# Shaping a nanobody against a Pseudomonas Tsi6 domain-containing protein

The target is a Tsi6 domain-containing protein from Pseudomonas.

Target sequence: MKNKELQNFKTYHLNLGSEEKFAAKVKILYDRLIDNLMLLPEKETQLVILENFKQCILNINNFEDEIETVERESVLEHIYAIGEIVGLDPTSEYAEEWRGDW

Starting nanobody, numbered sequentially: EVQLVESGGGLVQPGGSLTLSCAASGFPLRFYANAWYRQAPGKKRELVAGITIVGSTFYADSVKGRFTISRDNAKNSVYLQMNSLRAEDTAVYYCAAGLFISRRYPGSPRYWGQGTLVTVSS

Predicted structure:
């Protein structure tokens, strides 16, 4: 779903060079999320879309010891930006249900 | 090189109108969230209006109904139409571009303009 918009997101927001180890780890997870969303049909249900975001956030939880204010803001910005592209409402704060202690 | 350049600031009477412009170079503005922030002397910078990557717009309560943000992809520019201006709108206005900007998550946009001064005075 939204393949052109998701590819543009990768180009302009995920291909930034970074020496930071945390940024490199989460980039892999954002890429995987986007690739999985691209395989979904354009009329996919929000439940199936949200399951993809849940799995991404649960994987990010494995790095919670590396997540402070700057990292948390970056992760939430990426998650909600990708979600808005595929029709999720960031004001629902859906990420709060699954994120760990970060 | 990425640049954001604001223009259109100036002196205006209460009740007047101004249009601010922000021209982007070095990147296509439409692939970023865009926003206007303002900072009055002695106050914290605050989000005024924004437009998301998908084109959804949002506004601070203090300007809703009076200000309108728009984006012209062909000119790689974002605009702020300010109507019914009040003395409390006096501030330096900054154009910004980032990944995600919203009222709840005003964030720290990656790219900033240098600012343009708006003075609303009798």
């Amino acid at each position: 779903m939204k393949n052109k918009e998701l590819q543009n997101f990768k180009t302009y927001h995920l291909n930034l060079g970074s020496e930071e180890k945390f940024a490199a780890k989460v980039k892999i997870l954002y890429d995987r999320l986007i690739d999985n969303l691209m395989l979904l049909p354009e009329k996919e249900t929000q439940l199936v879309i949200l399951e993809n975001f849940k799995q991404c956030i649960l994987n990010i939880n494995n790095f919670e010891d590396e997540i402070e204010t700057v990292e948390r803001e970056s992760v939430l910005e990426h998650i909600y930006a990708i979600g808005e592209i595929v029709g999720l409402d960031p004001t629902s704060e859906y990420a709060e249900e699954w994120r760990g202690d970060w | 090189e990425v640049q954001l350049v604001e223009s259109g600031g100036g002196l205006v009477q209460p009740g007047g109108s101004l249009t601010l412009s922000c021209a982007a170079s070095g990147f296509p503005l439409r692939f970023y969230a865009n926003a206007w922030y303002r900072q009055a002397p002695g106050k914290k910078r605050e989000l005024v209006a924004g437009i998301t990557i998908v084109g959804s717009t949002f506004y601070a309560d203090s300007v809703k109904g009076r200000f309108t943000i728009s984006r012209d992809n062909a000119k790689n520019s974002v605009y702020l139409q300010m109507n019914s201006l009040r003395a409390e709108d006096t501030a330096v206005y900054y154009c910004a571009a980032g990944l995600f900007i919203s009222r709840r998550y005003p964030g720290s946009p990656r790219y900033w303009g240098q600012g343009t001064l708006v003075t609303v005075s009798s």

Every structure here is a computed model, and every binding outcome is a prediction drawn from such models, not a measurement.

## CDR3 and its neighbours

The binder's R110 rests against target L16. Should the swap R110Y be avoided?

Result: No, it boosts predicted binding, and this mutant becomes the current lead. Y110 hydrogen-bonds to target H13, while binder S56 gains a hydrogen bond to target E84. A ring with a polar tip probably suits this histidine and leucine patch.

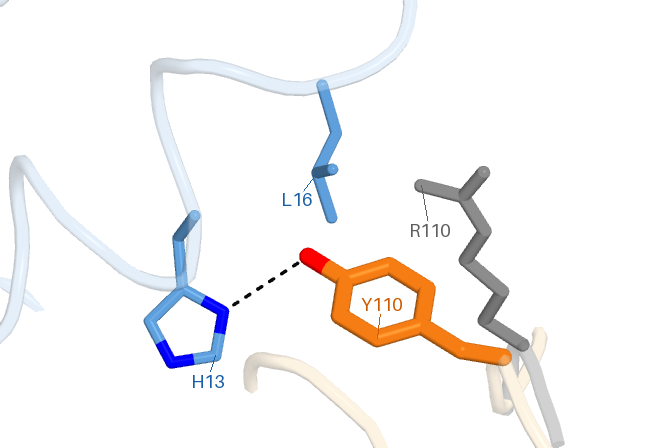
R110Y beside target H13 and L16, with the old side chain gray, the new one orange and target residues blue. Each close-up shows one of several predicted models, with close polar atoms joined by dashes; the text follows the consensus of the predictions, so the two can differ.

Binder R30 has no lasting contact, G98 and S108 graze target H13 and E77 respectively, and Y110 bonds to H13. Does R30S+G98L+S108R+Y110R retain less affinity than the current lead?

Result: Yes, it is predicted to retain less. R108 forms a salt bridge with target E73, but the hydrogen bonds to H13 and E84 disappear, which may outweigh that gain.

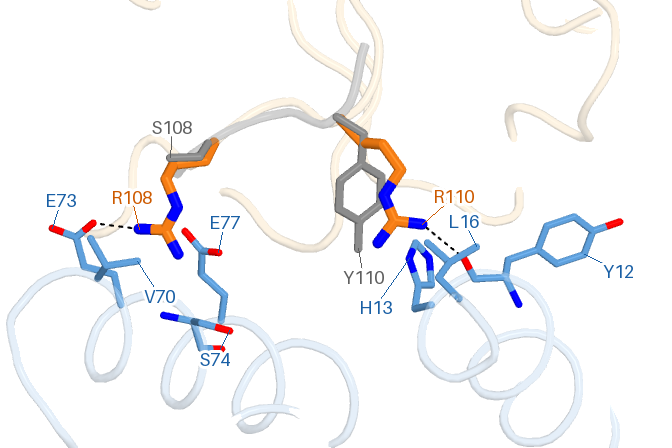
S108R and Y110R near target H13, L16, E73 and E77.

Binder S56 hydrogen-bonds to target E84, and Y105 lies against target L76 and Y80. Is S56N+Y105H a tighter or a looser binder than the current lead?

Result: Tighter, by prediction, and both swaps carry forward. N56 keeps the E84 bond, while H105 stays against Y80 and hydrogen-bonds to target E93. That polar link may help, though neither swap is tested alone.

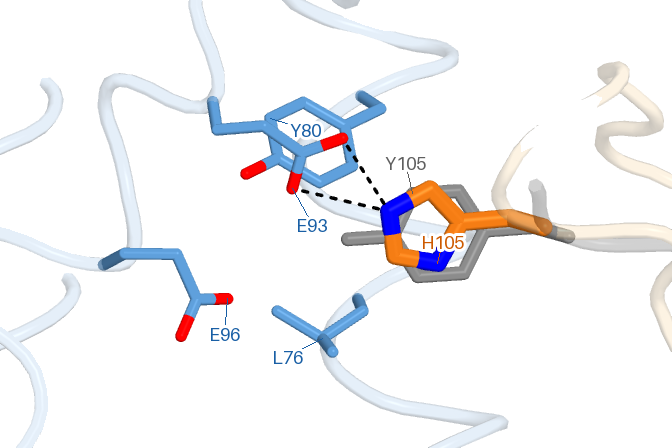
Y105H among target L76, Y80 and E93.

## The loops facing Y12, H13 and E84

Binder F31 contacts target N8 and Y12, with a backbone hydrogen bond to H13, and L99 touches target F9, H13, E77, H78 and A81. R30 and G98 make little or no contact. Should R30E+F31V+G98L+L99P be avoided?

Result: No, modelled binding improves, making this the current lead. V31 preserves the old contacts, E30 and L98 remain peripheral, and P99 touches only H78. Binder Y32 gains a hydrogen bond to the target's Y12 backbone, and I53 meets target F9 and I85. Smaller side chains at 31 and 99 may let neighbouring residues settle closer.

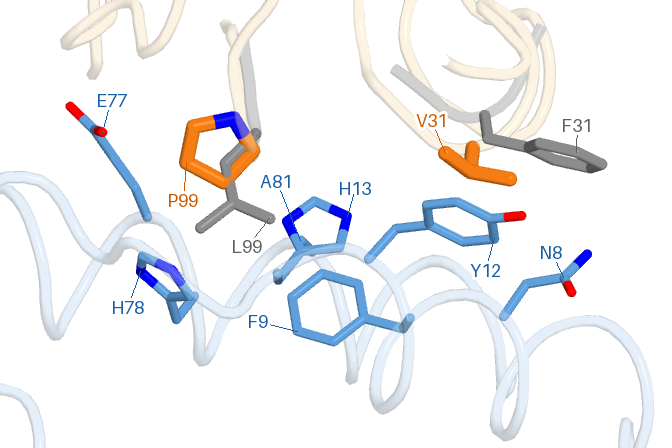
L99P and F31V with target N8, F9, Y12, H13 and H78.

Besides making that hydrogen bond, binder Y32 presses against target Y12 and H13. Does Y32W retain less affinity than the current lead?

Result: Yes, far less is predicted. W32 keeps only the H13 contact, and binder S108 and Y110 lose hydrogen bonds to target E77 and H13. The larger ring seems to unsettle the interface well beyond its own site.

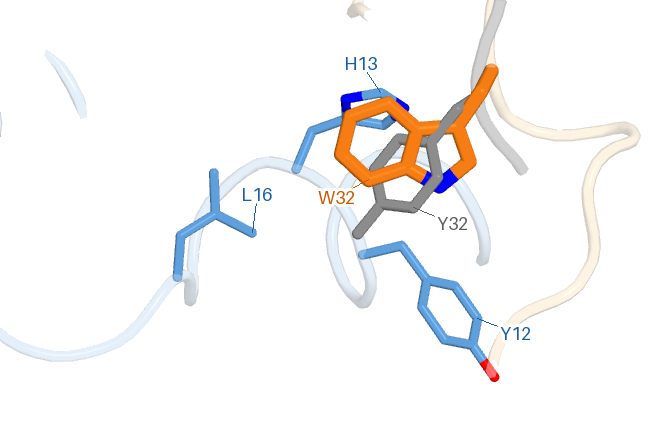
Y32W beside target Y12, H13 and L16.

In CDR2, binder N56 hydrogen-bonds to target E84. Does N56Y bind more tightly or more loosely than the current lead?

Result: Much more loosely, the model predicts. Y56 only brushes E84. Tyrosine is probably too long to place its hydroxyl where serine or asparagine can donate a hydrogen bond.

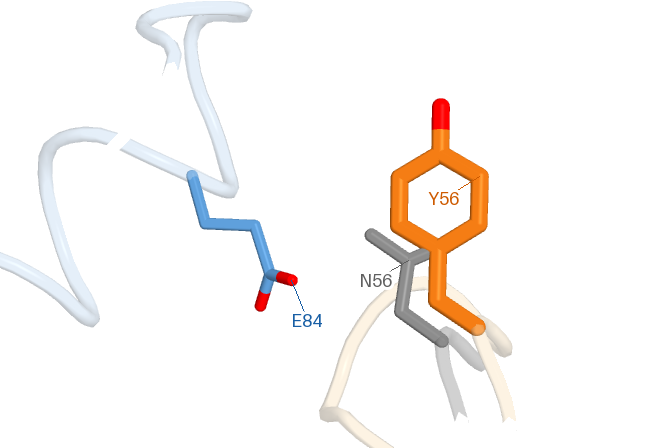
N56Y beside target E84.

Binder Y32 sits against target Y12 and H13, and P99 against target H78. Should Y32D+P99S be avoided?

Result: Yes, predicted binding drops sharply. The model finds no reliable placement for this mutant, so contacts cannot explain the drop. Losing the aromatic ring is one plausible cause.

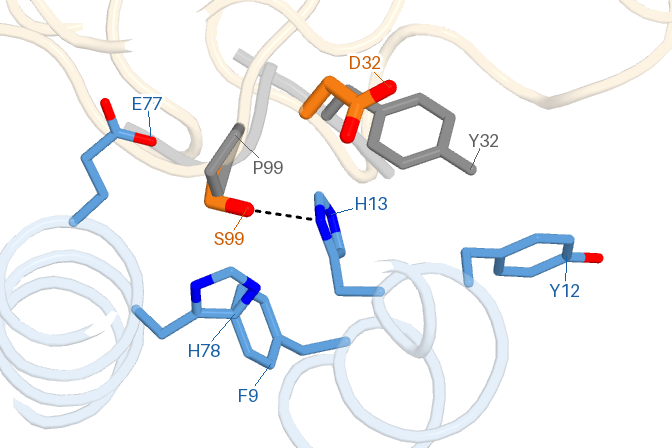
P99S and Y32D with target Y12, H13 and H78.

## Across the helices and adjoining loops

Binder R104 touches target E93. In the current lead, Y110 lies against target H13, N15, L16 and H78, hydrogen-bonding to the histidines. Does R104Q+Y110A retain less affinity?

Result: Yes, its computed affinity is far lower. Q104 merely skims E93, A110 has no lasting partner, and binder P99 leaves target H78. Emptying the tyrosine's site likely matters, although R104Q may contribute.

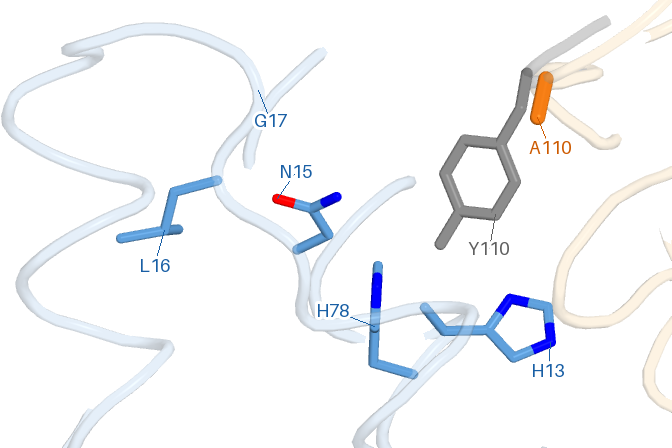
Y110A with target H13, N15, L16 and H78.

Binder I53 nestles against target F9 and I85. Relative to the current lead, is I53W tighter or looser?

Result: Looser, by prediction. W53 keeps those partners and adds target E5 and N8, but binder V54 loses I85. The bulky ring may gain its contacts at the expense of its neighbour's fit.

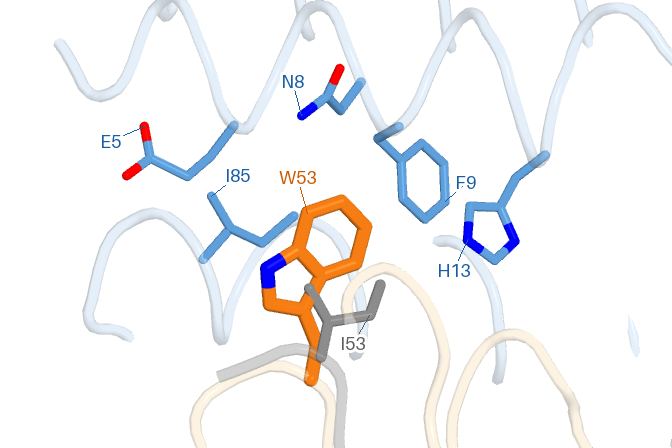
I53W among target E5, N8, F9 and I85.

Binder T52 hydrogen-bonds to target E84, and V54 contacts target E84 and I85. L98 and G107 graze target H13 and E77 respectively. Should T52A+V54L+L98Y+G107Y be avoided?

Result: Yes, expected binding falls steeply, and no dependable complex emerges. Removing a hydroxyl while enlarging the other side chains could both weaken and crowd the interface, but no single swap can be blamed.

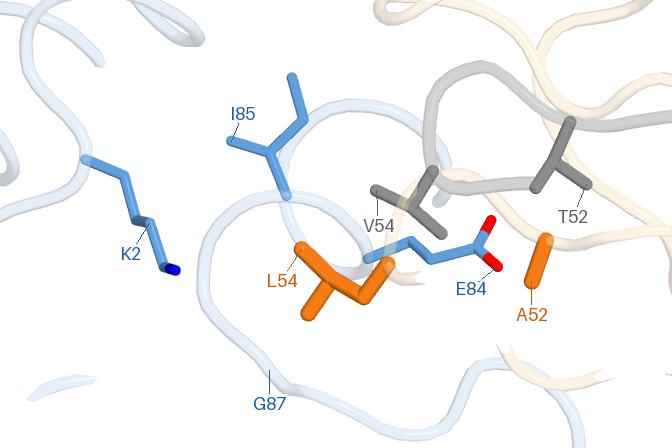
V54L and T52A near target E84 and I85.

Binder V31 meets target N8, Y12 and H13, while V54 leans on target E84 and I85. Does V31I+V54W hold less affinity than the current lead?

Result: Yes, far less by prediction, and its placement is uncertain. Since position 31 accommodates both valine and phenylalanine, crowding by W54 is the likelier cause.

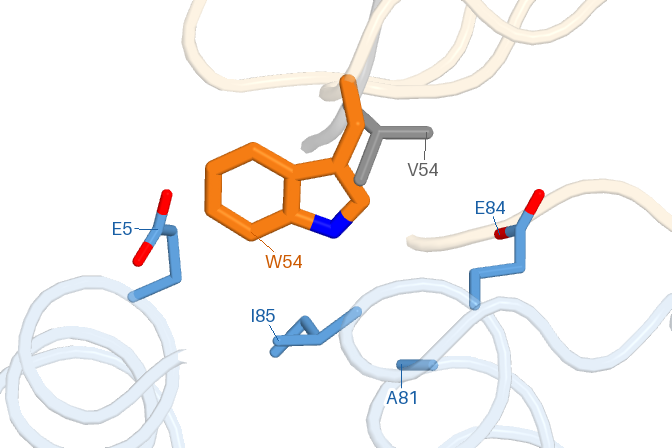
V54W with target E5, A81, E84 and I85.

Binder P99 touches target H78, and Y110 bridges target H13 and H78. Is P99A+Y110K tighter or looser than the current lead?

Result: Looser in the model. A99 contacts target F9 and H13, and K110 hydrogen-bonds to the target's Y12 backbone. These apparently fail to make up for the lost bridge.

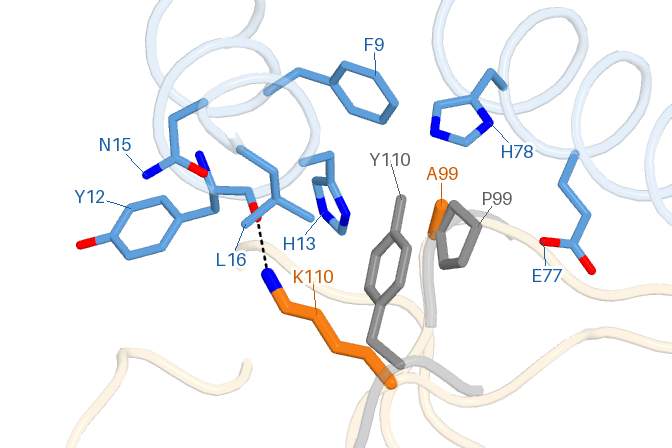
Y110K and P99A with target F9, Y12, H13 and H78.

## The binder's ring side chains and their surroundings

Binder Y32 covers target Y12 and H13, while S108 makes backbone and side-chain hydrogen bonds to target E77. Should Y32S+S108N be avoided?

Result: Yes, predicted binding drops. S32 hardly reaches H13, and N108 keeps only the backbone bond. Binder F27 now meets target Y12, but this seems too little compensation.

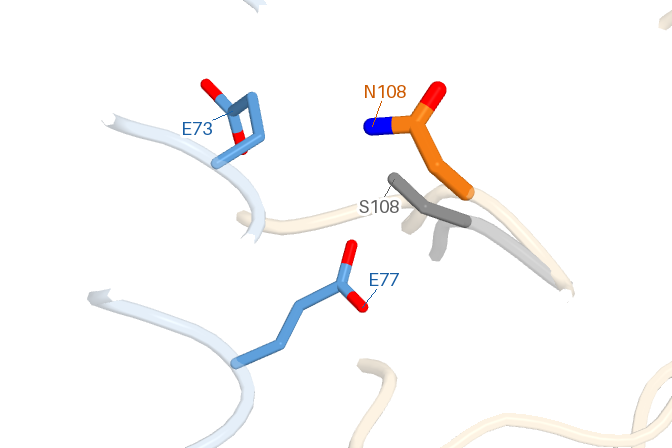
S108N beside target E73 and E77.

Binder V31 lies against target N8 and Y12, and F100 sits among target E77, Y80, A81 and P90. Does V31F+F100I retain less affinity than the current lead?

Result: Yes, far less is expected, with no trustworthy bound arrangement. Earlier leads accommodate F31, so suspicion falls on replacing the flat F100 ring with a branched side chain.

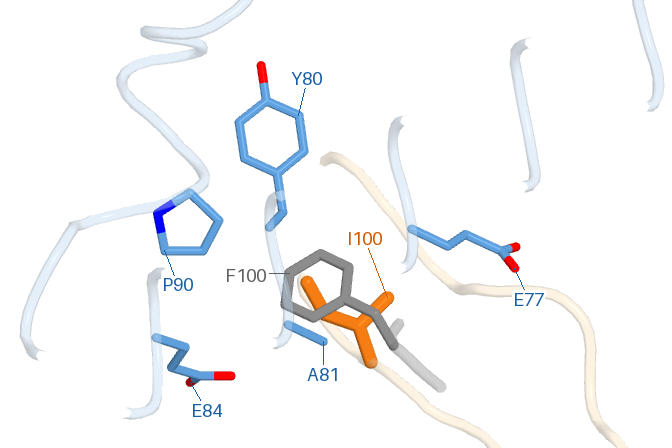
F100I among target E77, Y80, A81 and P90.

Binder Y110 hydrogen-bonds to target H13 and H78 and also touches N15 and L16. Is Y110F, which removes just the hydroxyl, tighter or looser than the current lead?

Result: Far looser, by prediction. F110 retains only the L16 contact. This isolated change suggests that the hydroxyl both links the histidines and holds the ring in place.

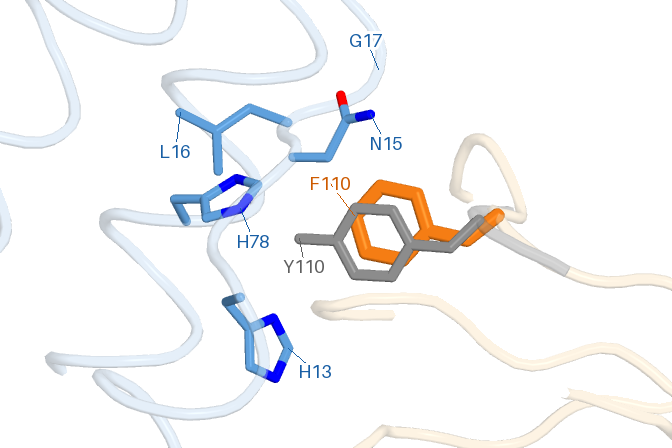
Y110F with target H13, N15, L16 and H78.

Binder P28 touches target Y12, R104 touches target E93, and G107 skims target E77. Binder H105 lies on target L76 and Y80 and bonds to E93. Should P28L+R104L+H105K+G107Y be avoided?

Result: Yes, computed binding drops greatly. The complex is too uncertain for its contacts to explain why, though the swaps in CDR3 could reshape that loop.

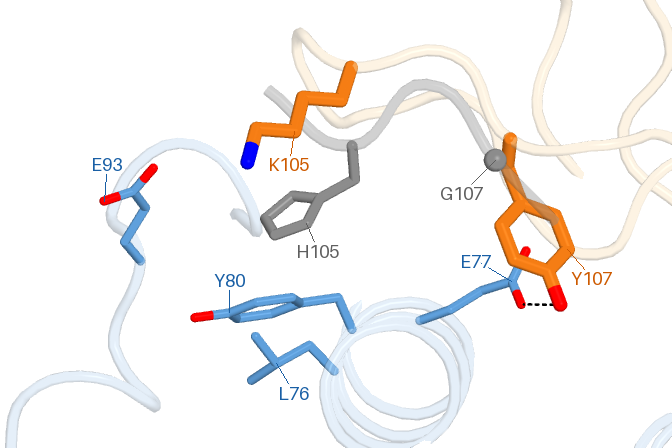
H105K and G107Y near target L76, E77, Y80 and E93.

Binder V31 contacts target N8, Y12 and H13, while Y32 rests on Y12 and H13 and bonds to the Y12 backbone. Does V31F+Y32F retain less affinity than the current lead?

Result: No, predicted affinity is about the same, and the lead stays unchanged. F31 keeps the valine's contacts, and F32 keeps the packing without the hydrogen bond. Binder S108 trades a bond to target E77 for one to E73, and P99 leaves target H78. At position 32 the ring appears to matter more than the hydroxyl, unless F31 masks a loss.

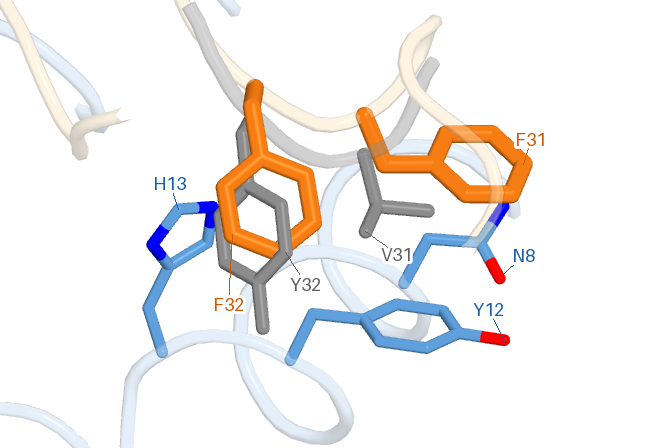
V31F and Y32F beside target N8, Y12 and H13.

## The whole interface

The best design is R30E+F31V+S56N+G98L+L99P+Y105H+R110Y. It is predicted to bind far better than the starting nanobody, with moderate confidence in the modelled interface.

Final sequence: EVQLVESGGGLVQPGGSLTLSCAASGFPLEVYANAWYRQAPGKKRELVAGITIVGNTFYADSVKGRFTISRDNAKNSVYLQMNSLRAEDTAVYYCAALPFISRRHPGSPYYWGQGTLVTVSS

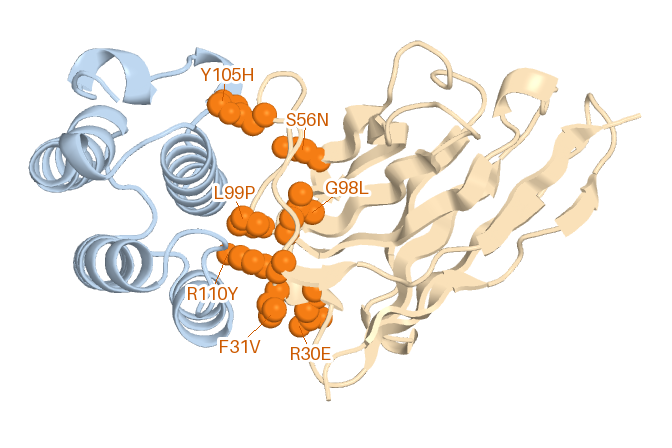
The final complex, with the target pale blue, the binder pale orange and side chains that differ from the start as orange spheres.

The predictions favor tyrosine at binder position 110, with its hydroxyl reaching target H13 and H78, and a tyrosine-sized ring at 32 against target Y12 and H13. Position 31 appears to accept valine or phenylalanine. In CDR2 they favor short hydrogen-bond donors, T52 and N56, facing target E84, and modest hydrophobic residues, I53 and V54, around target I85. In CDR3 they favor P99 beside target H78, the F100 ring against target Y80, and polar H105 and S108 toward target E93 and E77. Support for 31, 52, 54 and these CDR3 positions comes only from combined swaps.

The models argue against tryptophan at 32 or 53, tyrosine at 56, probably extra bulk at 54, and every tested replacement of Y110, even one as similar as phenylalanine.